# Substitutions in a nanobody designed against riboflavin kinase

The target, riboflavin kinase: MSQTHYQNQFKDILGSGAWPGTLNVDLYGDNLSNYRGLRVLAGLEEGEGVEGAVPIRIQGFERSGRSFGGATAFKAEISRGGDDWVPCAILIPDLTRHTRTAEVISSSFLREALPCEDGDEVTIRLI

The starting nanobody, numbered sequentially like the target: EVQLVESGGGLVQPGGSLRLSCAASDYSLSTYVVGWYRQAPGKGREFVAAIDTDGNTGYADSVKGRFTISRDNSKNTVYLQMNSLRAEDTAVYYCAAAGEDDPWKLYWGQGTQVTVSS

Modelled complex:
Amino acid sequence: MSQTHYQNQFKDILGSGAWPGTLNVDLYGDNLSNYRGLRVLAGLEEGEGVEGAVPIRIQGFERSGRSFGGATAFKAEISRGGDDWVPCAILIPDLTRHTRTAEVISSSFLREALPCEDGDEVTIRLI
Amino acid sequence: EVQLVESGGGLVQPGGSLRLSCAASDYSLSTYVVGWYRQAPGKGREFVAAIDTDGNTGYADSVKGRFTISRDNSKNTVYLQMNSLRAEDTAVYYCAAAGEDDPWKLYWGQGTQVTVSS
Repeated sequence: MSQTHYQNQFKDILGSGAWPGTLNVDLYGDNLSNYRGLRVLAGLEEGEGVEGAVPIRIQGFERSGRSFGGATAFKAEISRGGDDWVPCAILIPDLTRHTRTAEVISSSFLREALPCEDGDEVTIRLI
Repeated sequence: EVQLVESGGGLVQPGGSLRLSCAASDYSLSTYVVGWYRQAPGKGREFVAAIDTDGNTGYADSVKGRFTISRDNSKNTVYLQMNSLRAEDTAVYYCAAAGEDDPWKLYWGQGTQVTVSS
């Protein structure tokens, strides 16, 4: 997600540019149900959305003859546990394959800021 | 690489129906998430509907209950059934497909015009 057009939109959401990469977070239980509700708000599933969630549109673009898709973002915070919350956003690309995995962006490099490695548990809350 | 061809557009009266088709000749669409977008004159491209590889479907609020996206893998075709058409549905409709490795990079068709007018 290093394209300049996306970075400008990410600055509007995060307050600064995003780290050029996503953290993918596998979801279970109630968190999976909430993520499925975000997919509803993004227009990718039928059903009940998430009360109070505010969808933010990321516009697609064409550049140098290549076409890049849009997405829906939701402002959030992420933590490895405890009270140390890092600002982030959940991204749902229009044509994503993810039905149980959230793509997460932040202005921080989340693997170092949390910190975390593959398999570690994290908590995400909408804001 | 992936070449998509839309068809089925045309002129229709308010309340009418059209069925759009999105076909690929050289690739199997069964492994692609496929969506429909539309662009009215002077406006940006708007998401309309998507169908993923597991058959989950989703719709923009403006078309829920009126439009149905479906997939027929035996014909390598994705359809958009549009019922109860309104003047605000007038747009060029584009089919798009996202490859398995990058949901952000889309392949687009050329578009098909839908005009809803008395």

All structures and changes in binding described here come from computation, not measurement.

## Leucine 106 to proline

The starting design is the first template, against which variants are compared. It has no reliable modeled position on the target, so its Leu106, in CDR3, has no assignable partners. When proline is modeled here, the complex is destabilized. The variant also lacks a dependable placement, leaving no contacts to explain the loss.

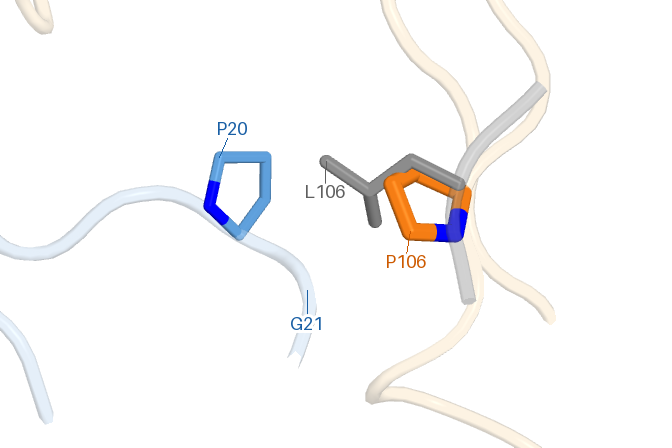
Leucine 106 to proline near target Pro20 and Gly21, with the template laid onto the variant's pose, the old side chain gray, the new one orange and target residues blue. Each close-up shows one of several predicted models, with close polar atoms joined by dashes; the discussion ignores those that don't recur across predictions.

## Threonine 31 to tryptophan, valine 33 to alanine, leucine 106 to valine

CDR1 gains bulk at one site and loses it at another, while a CDR3 side chain shortens. None of the old residues has established contacts. Predicted affinity declines from the template's. The binding mode remains uncertain, and the three effects cannot be separated.

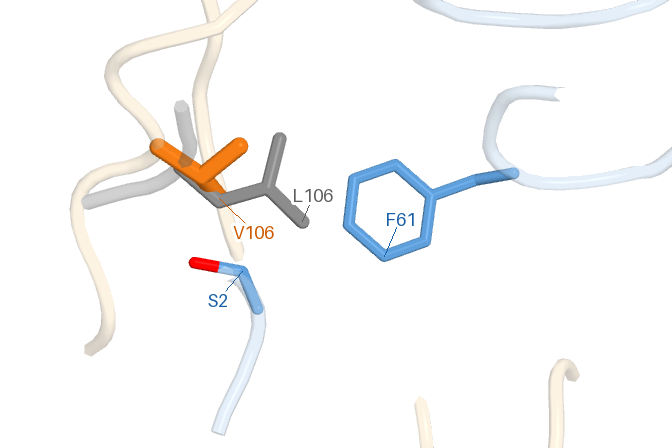
Leucine 106 to valine near target Ser2 and Phe61, with the template laid onto the variant's pose.

## Valine 33 to tyrosine, glutamate 100 to glutamine, tryptophan 104 to valine

CDR1 acquires an aromatic ring, and CDR3 gives up a ring and a negative charge, all at sites without known partners. This variant may well bind less tightly than the template, by prediction. No trustworthy interface emerges to show why.

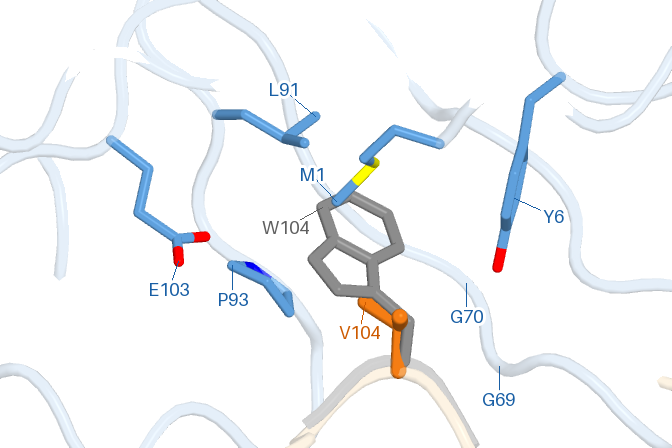
Tryptophan 104 to valine, with target Tyr6, Gly69, Leu91 and Pro93.

## Tyrosine 32 to histidine, glycine 58 to alanine, leucine 106 to histidine

Histidines enter CDR1 and CDR3, and a methyl group is added in CDR2, again where the old contacts are unknown. Modeling the three together destabilizes the complex. The nanobody still finds no convincing position.

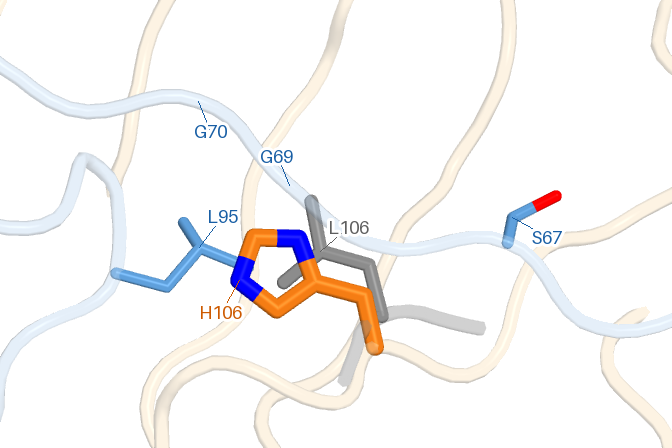
Leucine 106 to histidine, with target Ser67, Gly69, Gly70 and Leu95.

## Asparagine 56 to aspartate, tyrosine 59 to phenylalanine, glycine 99 to serine

CDR2 gains a charge and loses a hydroxyl, while CDR3 loses a flexible glycine. No partners can be assigned to the original residues. The predicted affinity falls below the template's, and the placement is too doubtful to suggest a cause.

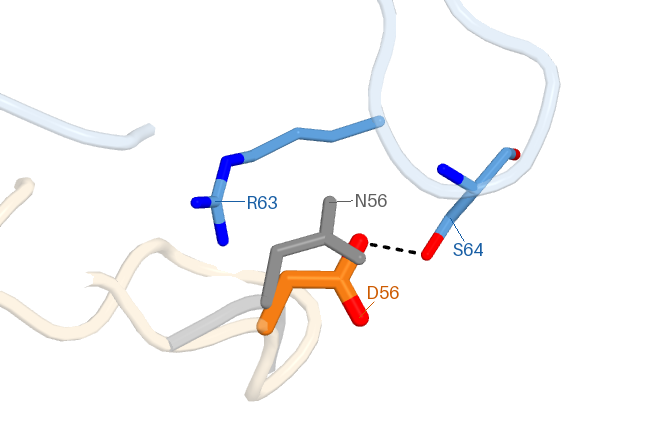
Asparagine 56 to aspartate near target Arg63 and Ser64, with the template laid onto the variant's pose.

## Alanine 98 to serine, lysine 105 to glutamate

These CDR3 substitutions add a hydroxyl and reverse a charge at two sites with no defined contacts. The variant is expected to bind more tightly than the template, and it takes over that role.

A credible interface now appears. Ser98 packs against the target's Leu95 and hydrogen bonds to its backbone. Glu105 lies against Arg66 and Phe68 on a target strand, forming a salt bridge with the arginine. A lysine would plausibly be repelled there, although neither substitution can be credited separately.

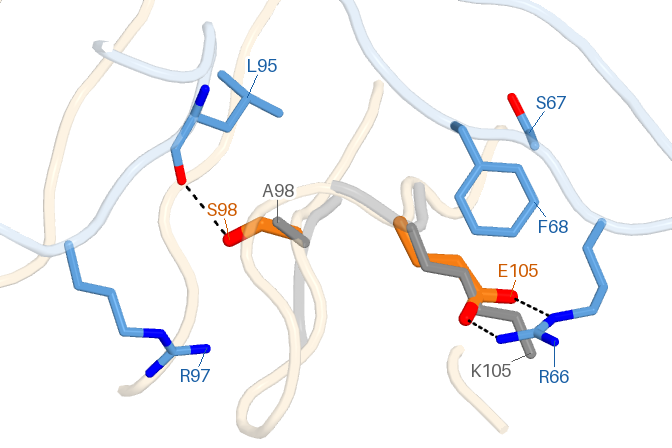
Lysine 105 to glutamate and alanine 98 to serine, with target Arg66, Phe68 and Leu95.

## Asparagine 56 to serine, glutamate 100 to glutamine, leucine 106 to isoleucine

Asn56 in CDR2 rests against the target's Glu45, and Glu100 in CDR3 against its Arg97. Leu106 touches target Gly69 and Leu95 and shares a backbone hydrogen bond with Ser67. When all three are replaced, the modeled complex is greatly destabilized and loses its defined arrangement. Individually conservative changes may add up when each disturbs a contact.

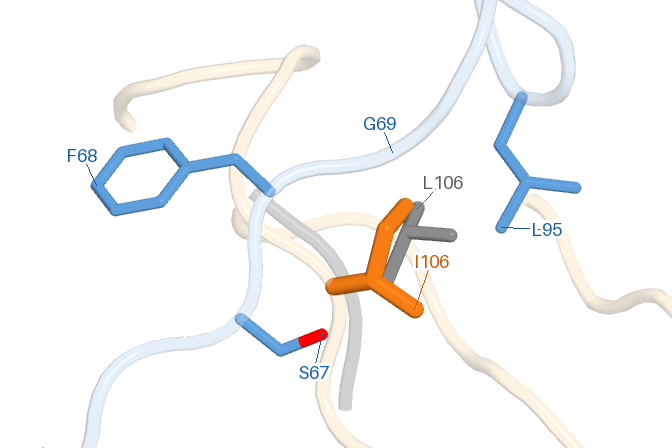
Leucine 106 to isoleucine, with target Ser67, Gly69 and Leu95.

## Threonine 57 to arginine

Thr57 in CDR2 forms a backbone-to-backbone hydrogen bond with Glu46 in a target loop. With arginine, predicted affinity improves on the template's, and the substitution is carried forward.

The backbone bond persists and no new contact appears, so the contacts do not explain the gain. A positive charge may simply suit a loop bearing the target's Glu45 and Glu46.

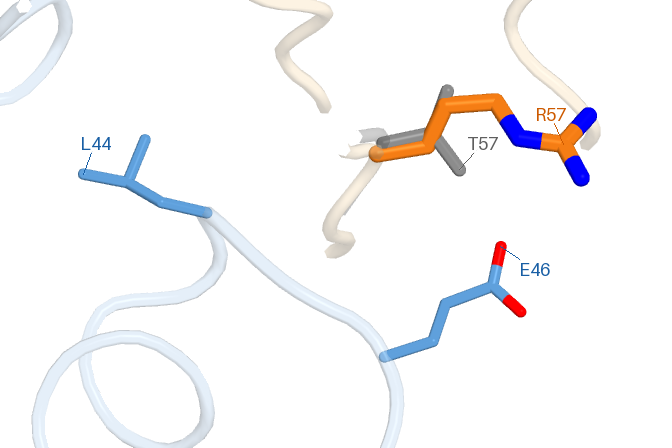
Threonine 57 to arginine, with target Leu44 and Glu46.

## Glutamate 100 to aspartate

Glu100 lies against the target's Arg97, and aspartate offers the same charge on a shorter side chain. The prediction is that this variant may well bind about as tightly as the template, which is retained. Asp100 only grazes the arginine, suggesting that close packing here contributes little, at least while the charge is kept.

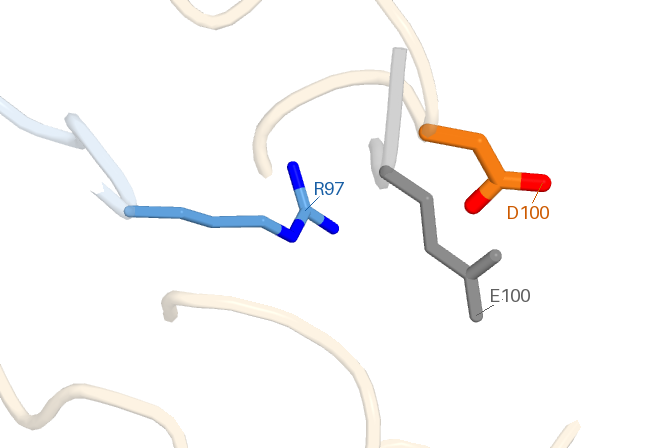
Glutamate 100 to aspartate, with target Arg97.

## Leucine 106 to proline in the current template

Leu106 contacts the target's Gly69 and Leu95 and bonds through its backbone to Ser67. When proline is modeled in this setting, the complex is stabilized, and the variant becomes the template.

Pro106, which has no amide hydrogen to donate, keeps only the Leu95 contact. The nanobody's Trp108 now packs against target Ser67, and its hydrogen bond shifts to that residue's backbone. Trp104 loses a hydrogen bond to target Glu103, and Glu105 loses its packing against Arg66 but keeps the salt bridge. Proline may stiffen CDR3 in a useful shape. Since it was unfavorable in the starting design, its value appears to depend on the surrounding sequence.

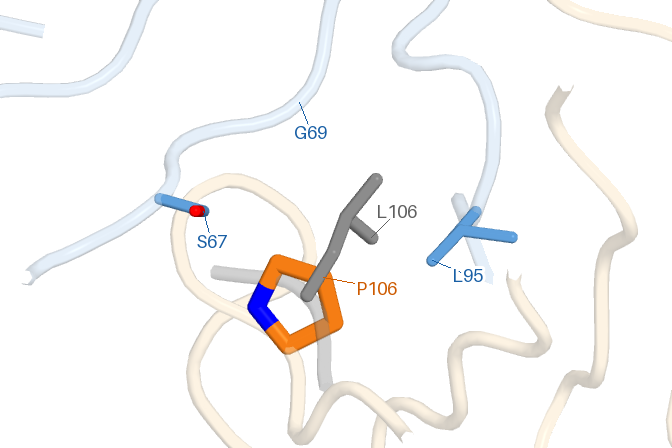
Leucine 106 to proline, with target Ser67, Gly69 and Leu95.

## Tyrosine 32 to leucine

Tyr32 in CDR1 makes only glancing contact with the target's Arg97. With leucine, predicted affinity drops far below the template's, and the binding mode becomes uncertain. So faint a contact hardly explains this. The tyrosine may instead support the shape of the nanobody's own loops.

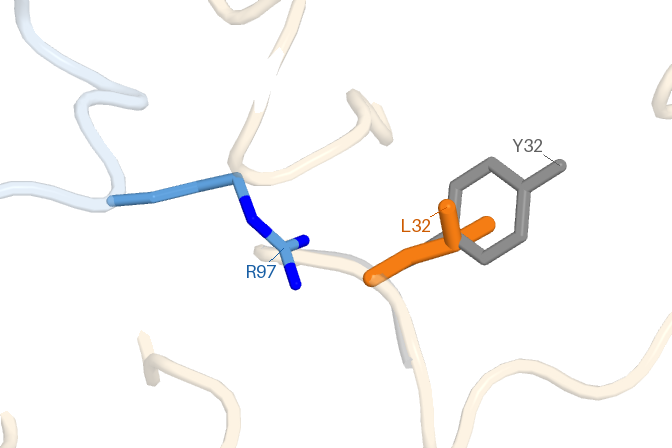
Tyrosine 32 to leucine beside target Arg97, with the variant laid onto the template's pose.

## Proline 103 to aspartate

Pro103 in CDR3 sits against the target's Pro93 and Leu95. On its own, aspartate is expected to bind less tightly than the template's proline.

Asp103 touches target Pro93 and Thr96 but leaves Leu95, and its charge comes close to that of the target's Glu103. The nanobody's Tyr59 also loses contact with target Glu46. Repulsion, poorer nonpolar packing and a looser loop could all contribute.

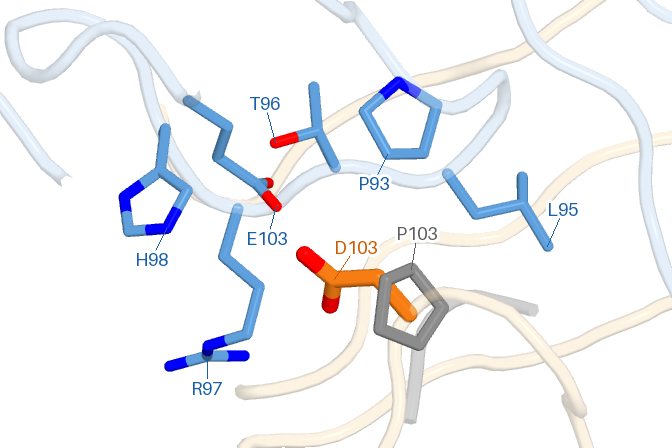
Proline 103 to aspartate, with target Pro93, Leu95, Thr96 and Glu103.

## Aspartate 52 to glutamate, glycine 58 to leucine, proline 103 to lysine

In CDR2, Asp52 forms a salt bridge with Arg39 on a target helix, and Gly58 skims the target loop from Gly43 to Glu45. Pro103 contacts target Pro93 and Leu95. Modeled together, the substitutions severely destabilize the complex, leaving no reliable placement. A misaligned salt bridge, crowding at position 58 or the loss of proline's rigidity could each be responsible.

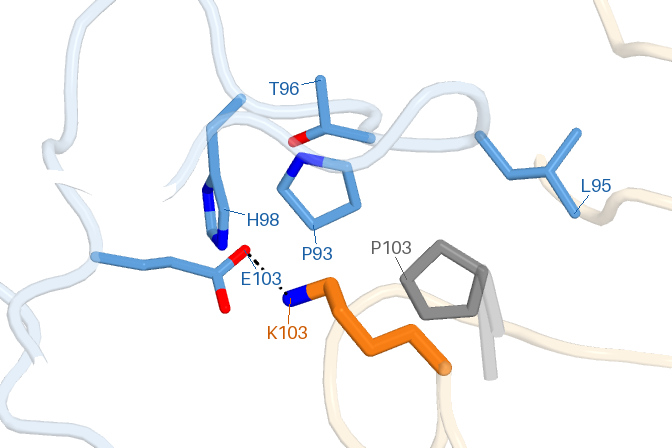
Proline 103 to lysine, with target Pro93, Leu95 and Glu103.

## Alanine 96 to tryptophan, proline 106 to isoleucine

Both CDR3 residues meet the target's Leu95, Ala96 lightly and Pro106 closely. Predicted affinity declines steeply from the template's, and the nanobody's position is no longer defined. There may be no room for tryptophan. Both variants carrying Ile106 also fare badly, though neither isolates it.

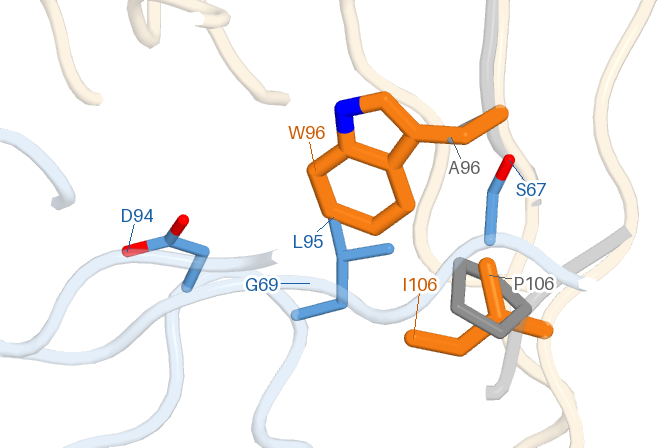
Proline 106 to isoleucine and alanine 96 to tryptophan near target Ser67, Asp94 and Leu95, with the variant laid onto the template's pose.

## Asparagine 56 to glycine, glutamate 105 to leucine

Asn56 rests against the target's Glu45, while Glu105 pairs with its Arg66 and touches Phe68. This variant is expected to bind far less tightly than the template, and it has no dependable binding mode. Leucine cannot form the salt bridge, a likely cost, but removing the Asn56 side chain may matter too.

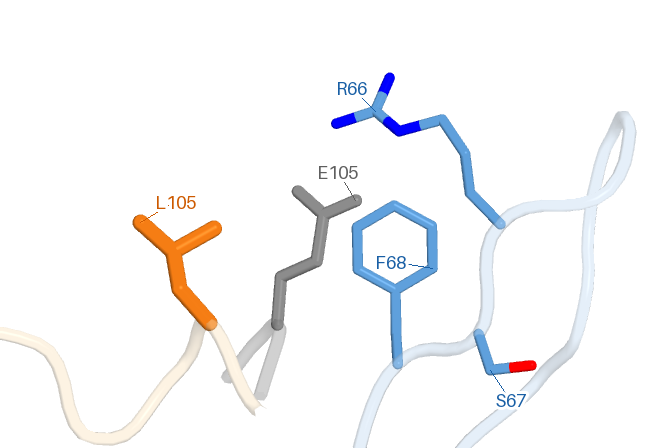
Glutamate 105 to leucine near target Arg66, Ser67 and Phe68, with the variant laid onto the template's pose.

## Threonine 53 to methionine, tyrosine 59 to glutamine, tryptophan 104 to leucine

In CDR2, Thr53 just reaches the target's Arg97, while Tyr59 contacts its Glu46 and shares a backbone hydrogen bond with Gly43. Trp104 in CDR3 spreads across target Met1, Tyr6, Ala71, Leu91 and Pro93, with a backbone bond to Gly69. When these substitutions are modeled, the complex is stabilized, and all three enter the template.

Met53 packs against Arg97, plausibly because it reaches farther. Gln59 keeps only the backbone bond. Leu104 also keeps its backbone bond and covers a smaller patch of target Tyr6, Gly70 and Pro93. The nanobody's Arg57 gains a backbone bond to target Leu44, and its Pro103 reaches target Thr96. Shedding two large rings may let the loops settle closer, but the individual contributions are unknown.

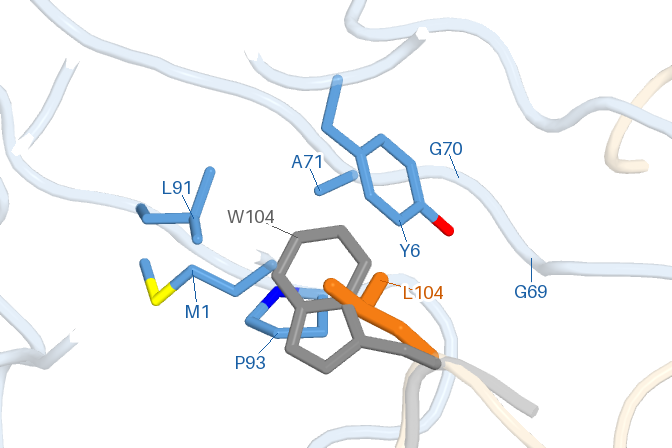
Tryptophan 104 to leucine, with target Met1, Tyr6, Gly69, Gly70 and Pro93.

## Glycine 35 to serine, arginine 57 to serine, proline 103 to methionine

Gly35 in CDR1 brushes the target's Leu95. Arg57 has backbone bonds to target Leu44 and Glu46 and, in this template, a salt bridge with Glu46. Pro103 contacts target Pro93, Leu95 and Thr96. Predicted affinity falls far short of the template's.

Ser35 packs against Leu95, while Ser57 retains only the backbone bond to Glu46. Met103 trades target Pro93 for Arg97 and His98. The nanobody's Gly99 loses its backbone bond to Arg97, and its Leu104 leaves target Gly70. The added packing apparently cannot offset the lost polar bonds and the shift in CDR3.

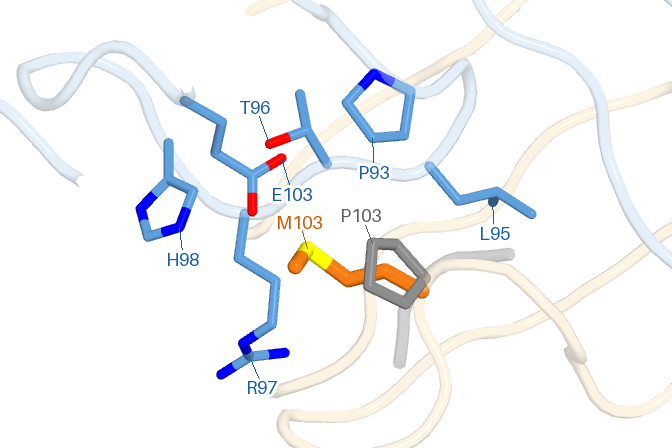
Proline 103 to methionine, with target Pro93, Leu95, Thr96, Arg97 and His98.

## The resulting design and what the target favors

The best design carries Met53, Arg57, Gln59, Ser98, Leu104, Glu105 and Pro106. It has a confidently modeled interface and is predicted to bind far better than the starting nanobody.

Its sequence: EVQLVESGGGLVQPGGSLRLSCAASDYSLSTYVVGWYRQAPGKGREFVAAIDMDGNRGQADSVKGRFTISRDNSKNTVYLQMNSLRAEDTAVYYCAASGEDDPLEPYWGQGTQVTVSS

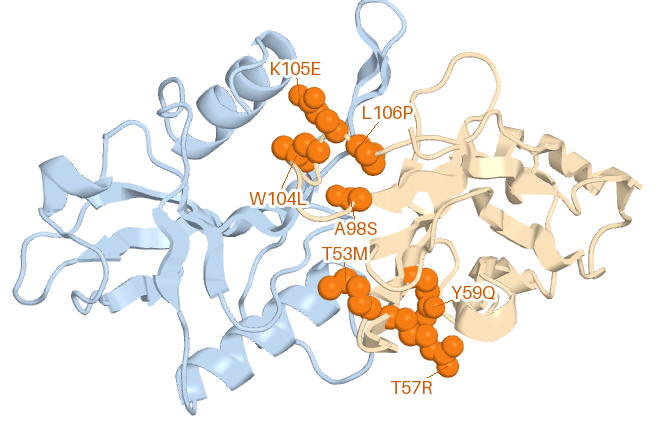
The final complex, with the target pale blue, the nanobody pale orange and side chains that differ from the start as orange spheres.

The predictions favor compact, largely nonpolar side chains around the target's Pro93 and Leu95, supplied by the nanobody's Val33, Ser98, Pro103, Leu104 and Pro106. The target's neighboring Arg97 packs against Val33 and Met53 and bonds to the backbone of Thr31 and Gly99. The framework contributes too: Tyr37 and Phe47 meet target Asp94, and Trp108 meets target Ser67.

Around this center, the models favor complementary charges: Glu105 opposite the target's Arg66, Asp52 opposite its Arg39, Arg57 opposite its Glu46 and framework Arg45 opposite its Glu62. Nanobody positions 57, 59 and 104 also bond backbone to backbone with the target, and keep such a bond through changes of side chain.

The clearest changes to avoid, each modeled alone, are leucine in place of Tyr32 and aspartate in place of Pro103. Combined substitutions argue less directly against bulk at positions 58 and 96, isoleucine at 106, and removing the charge at 57 or 105.